The only tryptophan of small ribosomal subunit protein bS6, from Bacteria candidate phyla, lay in a strand at the site examined here. The binder was an antibody Fv. All structures and binding effects were computed, and however plausible, none was measured.

Target sequence: MKYEIMAIYKNDLGEEGAANLSKKMQEIITSLGAKVVETNFWGRRKFAYEINHSTEGFYDVISIECESSIVAKLRVKLNLLSGLVRYLITAQK

Starting Fv: VH: EVQLVESGGGLVQPGGSLRLSCAASGFTFSDYIMHWVRQAPGKGLEWVAYIDTDRGSTDYADSVKGRFTISADTSKNTAYLQMNSLRAEDTAVYYCSRIPTEASFGEGWDYWGQGTLVTVSS VL: DIQMTQSPSSLSASVGDRVTITCRASQAILRELAWYQQKPGKAPKLLIYAVDNLESGVPSRFSGSGSGTDFTLTISSLQPEDFATYYCQSEFEGNTFGQGTKVEIK

Folding the sequences together gives this model.
Amino acid sequence: MKYEIMAIYKNDLGEEGAANLSKKMQEIITSLGAKVVETNFWGRRKFAYEINHSTEGFYDVISIECESSIVAKLRVKLNLLSGLVRYLITAQK
Amino acid sequence: EVQLVESGGGLVQPGGSLRLSCAASGFTFSDYIMHWVRQAPGKGLEWVAYIDTDRGSTDYADSVKGRFTISADTSKNTAYLQMNSLRAEDTAVYYCSRIPTEASFGEGWDYWGQGTLVTVSS
Amino acid sequence: DIQMTQSPSSLSASVGDRVTITCRASQAILRELAWYQQKPGKAPKLLIYAVDNLESGVPSRFSGSGSGTDFTLTISSLQPEDFATYYCQSEFEGNTFGQGTKVEIK
Repeated sequence: MKYEIMAIYKNDLGEEGAANLSKKMQEIITSLGAKVVETNFWGRRKFAYEINHSTEGFYDVISIECESSIVAKLRVKLNLLSGLVRYLITAQK
Repeated sequence: EVQLVESGGGLVQPGGSLRLSCAASGFTFSDYIMHWVRQAPGKGLEWVAYIDTDRGSTDYADSVKGRFTISADTSKNTAYLQMNSLRAEDTAVYYCSRIPTEASFGEGWDYWGQGTLVTVSS
Repeated sequence: DIQMTQSPSSLSASVGDRVTITCRASQAILRELAWYQQKPGKAPKLLIYAVDNLESGVPSRFSGSGSGTDFTLTISSLQPEDFATYYCQSEFEGNTFGQGTKVEIK
């Protein structure tokens, strides 16, 4: 089943730190038995309003394939990931 | 029950001032960003300003910068819009709305007040 | 700033019709798009957030789709209570509403 992960990384990580966190995201995904299909790192963007004490952050989009049971395990790992401000996992229709 | 109630609208001459209030209840006010949005008669929605009720950060639409000031009093669970140097084009219904400060991506604004009418006319 | 352009600006439809409203962003906005319904004299009501998530209490005949710059609100079978004006909103890099689409009874 295909899923899309949209993520925001902390602004104070900088470009290199956010890119490294994107790689760590992919490692977590593959360690759970999911396949990374595509990544699209959008870079630093301004928010419409303050989120987690910042008006900017790094956007990243990661497409994955996995069993639906893996998504719950992924949420547990992502909720503990330092530097990840927000994420949204969406099933592709 | 979540409620947002705007007040303070009315008729004012160009160059005048008004202060709008958005009284909030039914939720933890300091967990939310408060927005003001306006709608001129027969027109669409235009975002005006936001305030982070906890941190006090603000931003404004270019059309109102320097004339409008958004503020909040967490002890009263109320957001305010101070409108100075009012112009005819500021005539609109003014709505307040909310979004959590720790919201997920693109949550949209789930509760809106009923609006308060501001008419700027000589 | 992101500009949101809705199409059409108005339409006439009959009860039971399938209605499609489009919203085009001036640049890609990811999934930071919401749809609102507004009836005359009333505040906007959130219908759909994050492109395709139905807000609680909104009938299942409403659906959203799209990606990148092109987004769609669909009403699968128009009901009498659905005659209203519909707005899209982007929260990507700012707060921008579309100009609205008025849905009228035929």

The prefixes H: and L: denote the heavy and light chains, each numbered sequentially; unprefixed residues belong to the target. Each candidate was built on and compared with the reference, the best design up to that point.

## Candidate 1

For H:S104I/H:F105N/L:A28D, predicted affinity declined from the starting reference. Neither design could be placed reliably on the target, so contacts could not explain the effect of these CDR-H3 and CDR-L1 mutations.

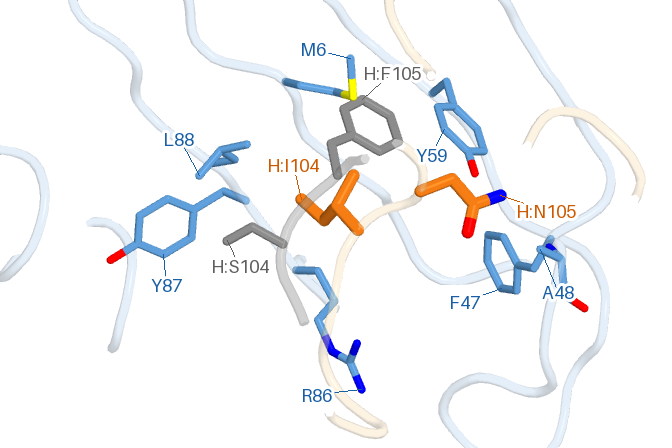
H:S104I/H:F105N near Met6, Arg86 and Leu88, with the old binder laid onto the new pose (old side chains gray, new orange, target residues blue). These views use one predicted model apiece and draw its polar contacts as dashes; the discussion ignores those that don't recur across predictions.

## Candidate 2

Judged against the reference, the H:T53P/H:F105M/L:N53Q variant had a firmer predicted hold, and it became the reference. A credible pose emerged, with H:Met105 of CDR-H3 resting on Met6, Ile8, Arg86, Tyr87 and Leu88. Flexible methionine may have suited this largely nonpolar strand surface. H:Pro53 and L:Gln53 made no lasting contact, although indirect contributions remained possible.

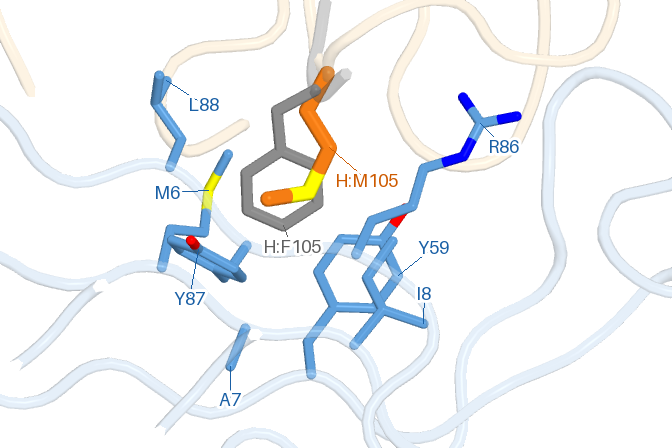
H:F105M with Met6, Ile8, Arg86, Tyr87 and Leu88.

## Candidate 3

Predicted binding under H:S57N/L:A28R/L:E93D was severely impaired, and the pose became uncertain. In the reference, H:Ser57 hydrogen-bonded to Glu50, L:Ala28 touched Trp42, and L:Glu93 formed a salt bridge with Arg45. The shorter aspartate might not have reached Arg45, but all three contacts were altered together.

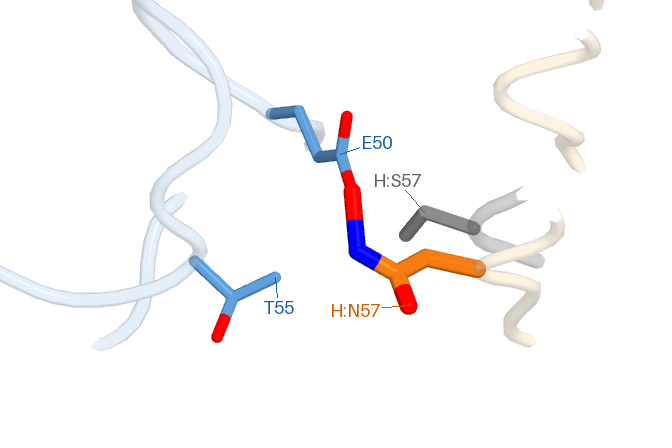
H:S57N with Glu50 and Thr55.

## Candidate 4

Where L:A28Y was made, modelled affinity fell sharply. The small CDR-L1 alanine had lain against Trp42, and tyrosine alone sufficed to leave no dependable pose. Limited room beside the indole was a plausible cause, consistent with the earlier arginine variant.

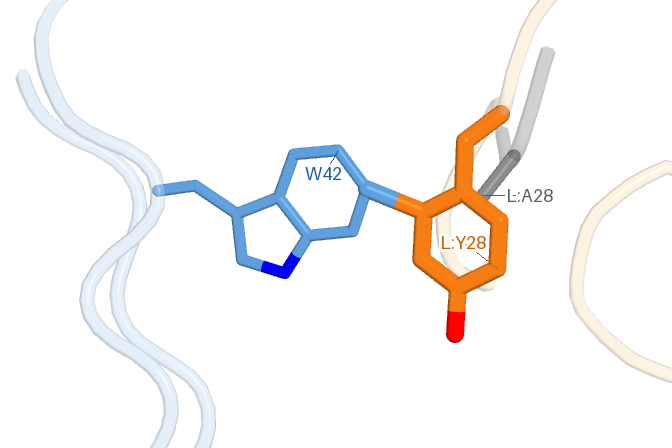
L:A28Y with Trp42.

## Candidate 5

Our model suggested that H:D52N enhanced recognition of the target, and the mutation was retained. The CDR-H2 aspartate had made no consistent contact, whereas asparagine hydrogen-bonded to Glu50. An amide of similar size probably replaced repulsion between two acids with a useful donor. H:Glu102 also gained a salt bridge with Arg86, and L:Asn95 a hydrogen bond to the Ala48 backbone.

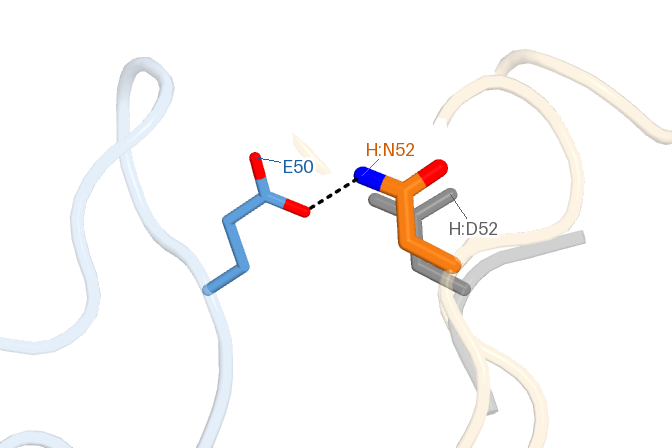
H:D52N with Glu50.

## Candidate 6

With H:R55H/L:L30Y/L:E91Q applied, binding was expected to be reduced. H:His55 hydrogen-bonded to Glu50 but lacked the arginine's salt bridge there and its hydrogen bond to His53. In CDR-L1, L:Tyr30 gave up the leucine's contact with Trp42 while reaching Val61 and the backbones of Ala7 and Asp60. L:Gln91, like the glutamate, only grazed Ala48 and Tyr49. The losses apparently outweighed the gains.

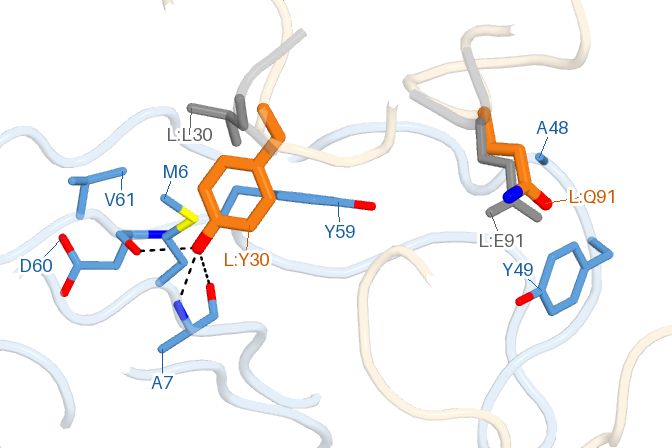
L:L30Y/L:E91Q with Met6, Ala48, Tyr49, Tyr59 and Val61.

## Candidate 7

For H:I99T, computed affinity dropped below that of the reference. Both CDR-H3 side chains met Tyr49, but the smaller, polar threonine presumably covered the ring less well. L:Glu91 gained a hydrogen bond to Tyr49, while Arg86 lost its bonds with H:Thr101 and H:Glu102, suggesting a wider rearrangement.

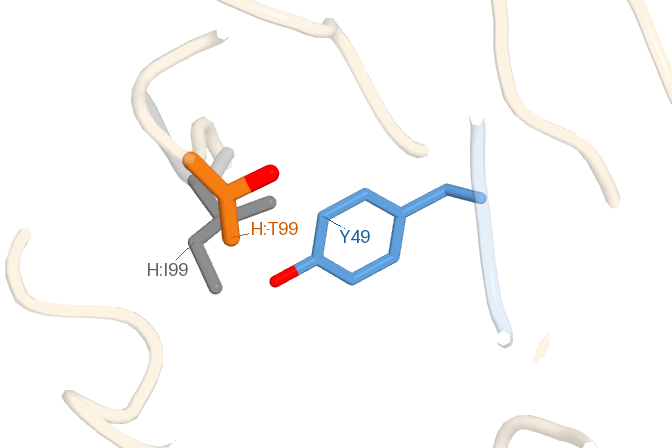
H:I99T with Tyr49.

## Candidate 8

Relative to the reference, H:S57P/L:L30F/L:E91Q had a looser modelled hold. H:Pro57 still touched Glu50, and L:Gln91 remained peripheral. L:Phe30 kept the leucine's partners, Met6, Trp42 and Tyr59, and added Asp60 and Val61, although L:Arg31 left Leu88. The contacts offered no clear explanation for the decline.

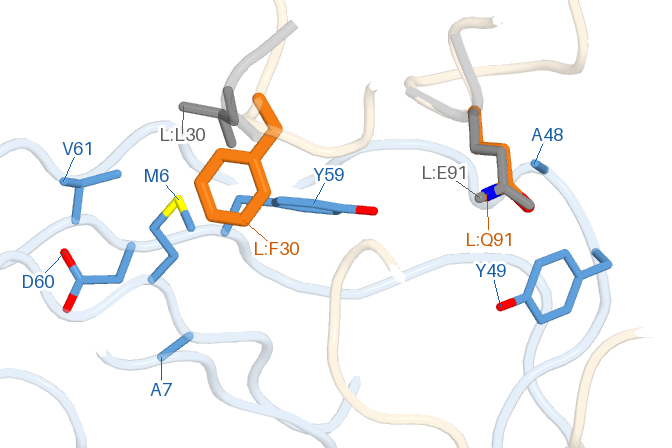
L:L30F/L:E91Q with Met6, Ala48, Tyr49, Tyr59 and Val61.

## Candidate 9

Under H:N52K/H:M105W/L:E93W, predicted binding was greatly impaired, with no reliable pose. The mutations replaced the amide bonded to Glu50, the methionine on the nonpolar strands and the acid paired with Arg45. Each new side chain was larger, so crowding was possible at any of these positions.

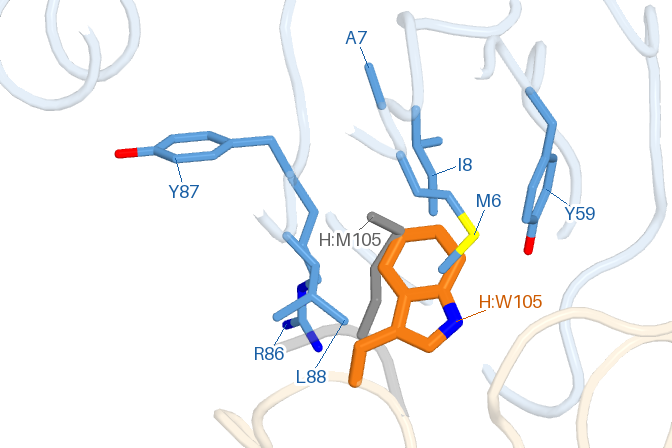
H:M105W with Met6, Ile8, Arg86 and Leu88.

## Candidate 10

Where H:Y50G/H:R55Y was introduced, predicted affinity fell steeply and the pose was unresolved. H:Tyr50 had lain against Tyr49 and hydrogen-bonded to the Glu50 backbone, while H:Arg55 had engaged Glu50 and His53. Losing both a ring and a positive charge probably undermined the hold of CDR-H2 on this loop.

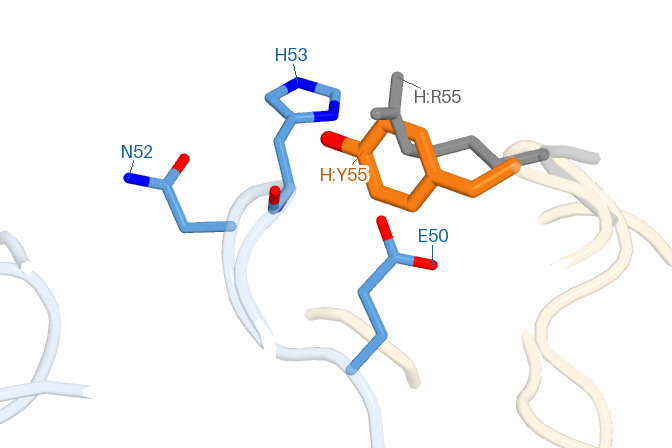
H:R55Y with the target's Glu50, Asn52 and His53, the variant laid onto the earlier design's pose.

## Candidate 11

Modelling suggested that H:I99V/L:L30I/L:F92G strongly hindered recognition. H:Val99 and L:Ile30 kept their predecessors' partners. In CDR-L3, however, glycine exchanged the phenylalanine's packing on Trp42, Arg45 and Tyr59 for a backbone hydrogen bond with Ala48. The missing ring was a likely cause, although H:Asn52 also lost its bond to Glu50, and H:Asp59 its salt bridge with Lys46.

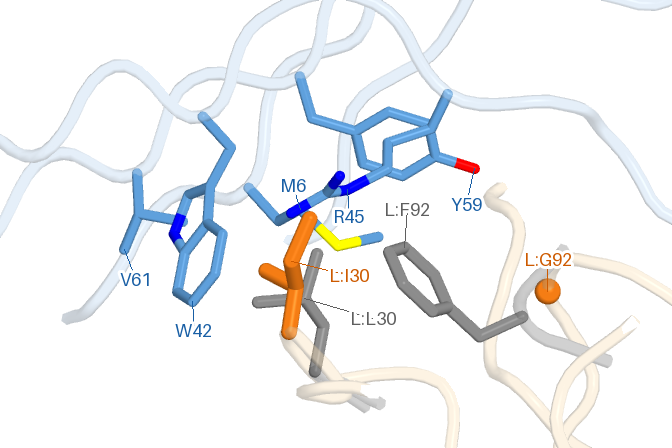
L:L30I/L:F92G with Met6, Trp42, Arg45 and Tyr59.

## Candidate 12

With H:Y50M/H:N52Q/L:R31S applied, expected binding was much reduced, and no convincing pose remained. Methionine lacked the tyrosine's ring and hydroxyl, and glutamine lengthened the amide that had reached Glu50. Serine was probably too short to replace L:Arg31 across Met6, Leu88 and Thr90. These effects could not be separated.

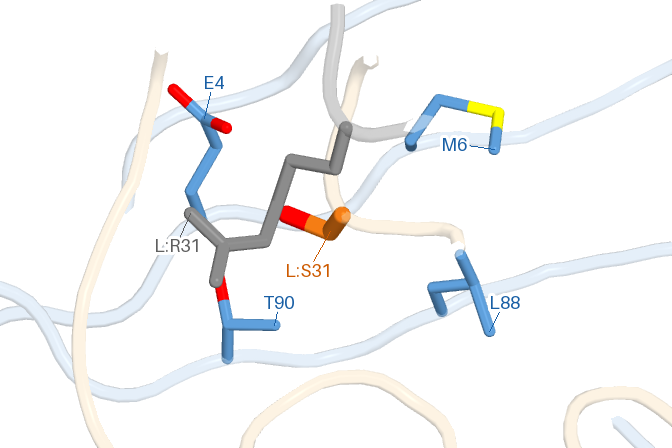
L:R31S with Glu4, Met6, Leu88 and Thr90.

## Candidate 13

For L:L30W/L:E93I, predicted affinity showed a large decline, and placement on the target was uncertain. Tryptophan may have overfilled the leucine's space among Met6, Trp42 and Tyr59, while isoleucine had no charge with which to pair with Arg45.

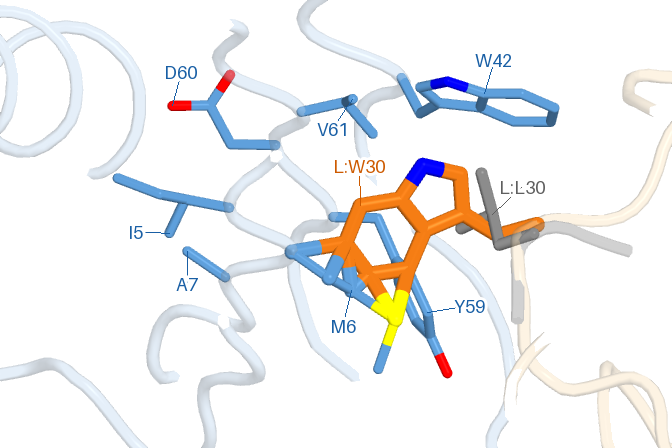
L:L30W with Met6, Trp42, Tyr59 and Val61.

## Candidate 14

Compared with the reference, H:I33P/H:D59E/H:A103I had a far looser predicted hold and no trustworthy pose. Previously, H:Ile33 of CDR-H1 had touched Tyr49, H:Asp59 had paired with Lys46, and the H:Ala103 backbone had bonded to Arg86. Proline's rigidity, the longer acid or isoleucine's bulk could each have disturbed the fit.

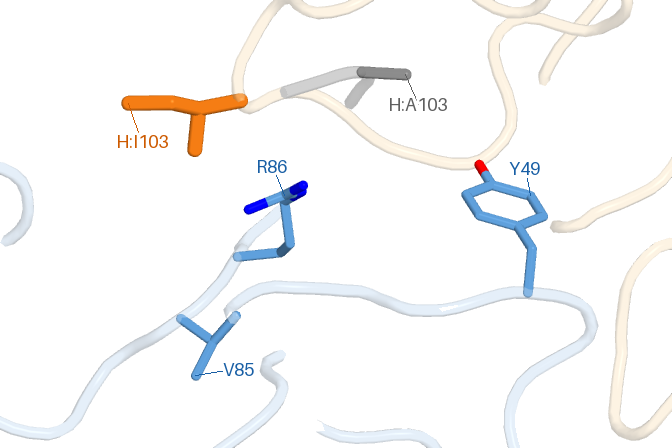
H:A103I with Tyr49, Val85 and Arg86, the variant laid onto the earlier design's pose.

## Candidate 15

Computed binding under L:E32L/L:E91Q was greatly improved, and both mutations were carried forward. In CDR-L1, L:Leu32 traded the glutamate's hydrogen bond to Tyr59 for packing on Met6 and Tyr59, plausibly a better match for that nonpolar patch. H:Met105 and L:Arg31 lost contact with Leu88. L:Gln91 still only brushed Ala48 and Tyr49 and had appeared in weaker candidates, which pointed to the leucine without isolating its effect.

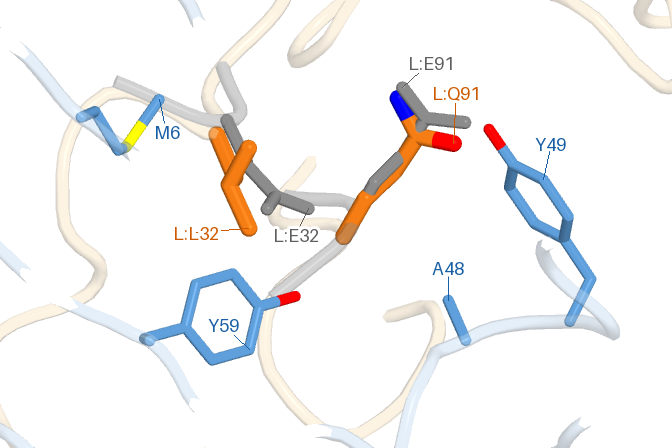
L:E32L/L:E91Q with Met6, Ala48, Tyr49 and Tyr59.

## Candidate 16

Where H:E102W/L:L30F/L:E93Q was made, modelled affinity dropped markedly. H:Trp102 and L:Gln93 still touched Arg86 and Arg45, respectively, but both salt bridges were gone. L:Phe30 contacted Val61 in place of Tyr59, and L:Arg31 left Met6. Poorer charge pairing and disturbed packing may both have contributed.

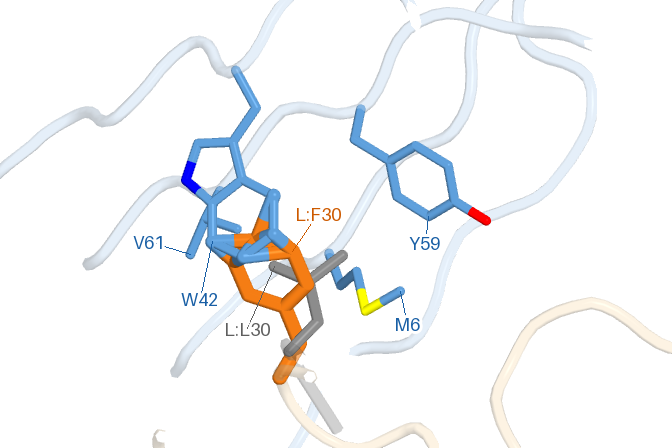
L:L30F with Met6, Trp42, Tyr59 and Val61.

## Candidate 17

Our model indicated that H:S57L/H:D59Q/L:L32D severely hindered recognition. H:Leu57 lacked the serine's hydrogen bond to Glu50, and neutral H:Gln59 lost the salt bridge with Lys46. L:Asp32 left Met6 and scarcely reached Tyr59, consistent with that patch preferring leucine to either acid.

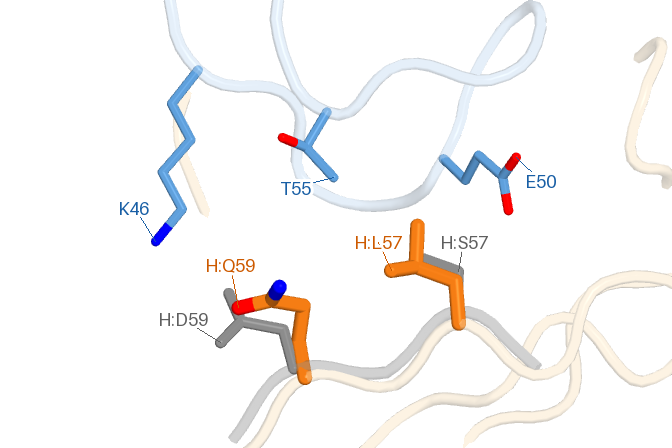
H:S57L/H:D59Q with Lys46, Glu50 and Thr55.

## Candidate 18

With H:T101L/H:E107P/H:W109F applied, predicted binding was enhanced, and all three mutations were kept. H:Leu101 preserved the backbone hydrogen bond to Arg86, H:Pro107 newly skimmed Tyr49 and Arg86, and position H:109 remained without steady contact. The H:Ser104 backbone gained a bond to Arg86 and H:Met105 returned to Leu88 while leaving Tyr59; the H:Glu102 salt bridge disappeared. A subtly reshaped CDR-H3 was a possible explanation, with no single mutation identifiable as the cause.

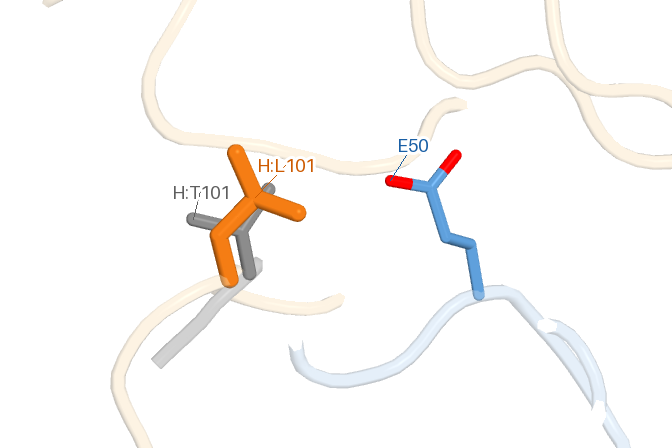
H:T101L with Glu50.

## Final design and site preferences

Candidate 18 was the best overall, with a confidently modelled interface and far stronger predicted binding than the start. It carried H:D52N/H:T53P/H:T101L/H:F105M/H:E107P/H:W109F and L:E32L/L:N53Q/L:E91Q.

Final Fv: VH: EVQLVESGGGLVQPGGSLRLSCAASGFTFSDYIMHWVRQAPGKGLEWVAYINPDRGSTDYADSVKGRFTISADTSKNTAYLQMNSLRAEDTAVYYCSRIPLEASMGPGFDYWGQGTLVTVSS VL: DIQMTQSPSSLSASVGDRVTITCRASQAILRLLAWYQQKPGKAPKLLIYAVDQLESGVPSRFSGSGSGTDFTLTISSLQPEDFATYYCQSQFEGNTFGQGTKVEIK

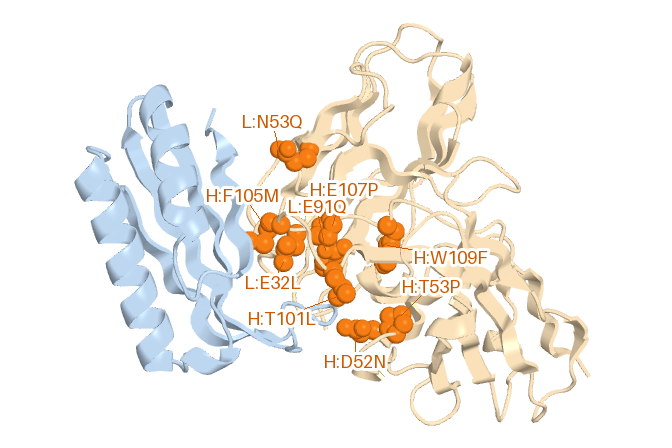
The final complex, with the target pale blue, the binder pale orange and side chains differing from the start as orange spheres.

On the strands, the predictions favored medium-sized nonpolar side chains: H:Met105 over Met6, Ile8 and Leu88, and L:Leu30 and L:Leu32 against Met6 and Tyr59. Trp42 was best met by small L:Ala28 and aromatic L:Phe92. Arg86 was held by the CDR-H3 backbone, and its salt bridge appeared dispensable.

Along the target loop, they favored H:Ile99 and H:Tyr50 against Tyr49, which L:Gln91 also hydrogen-bonded in the final model. Glu50 called for hydrogen-bond donors and positive charge, supplied by H:Asn52, H:Ser57 and H:Arg55. Nearby Arg45 and Lys46 were matched by the acids L:Glu93 and H:Asp59.

The predictions disfavored bulk at L:28, threonine at H:99 and an acid at H:52. On less direct evidence from combined mutations, they also argued against aromatics at L:30, acids at L:32, and removing the rings at H:50 and L:92 or the charges at H:55, H:59 and L:93.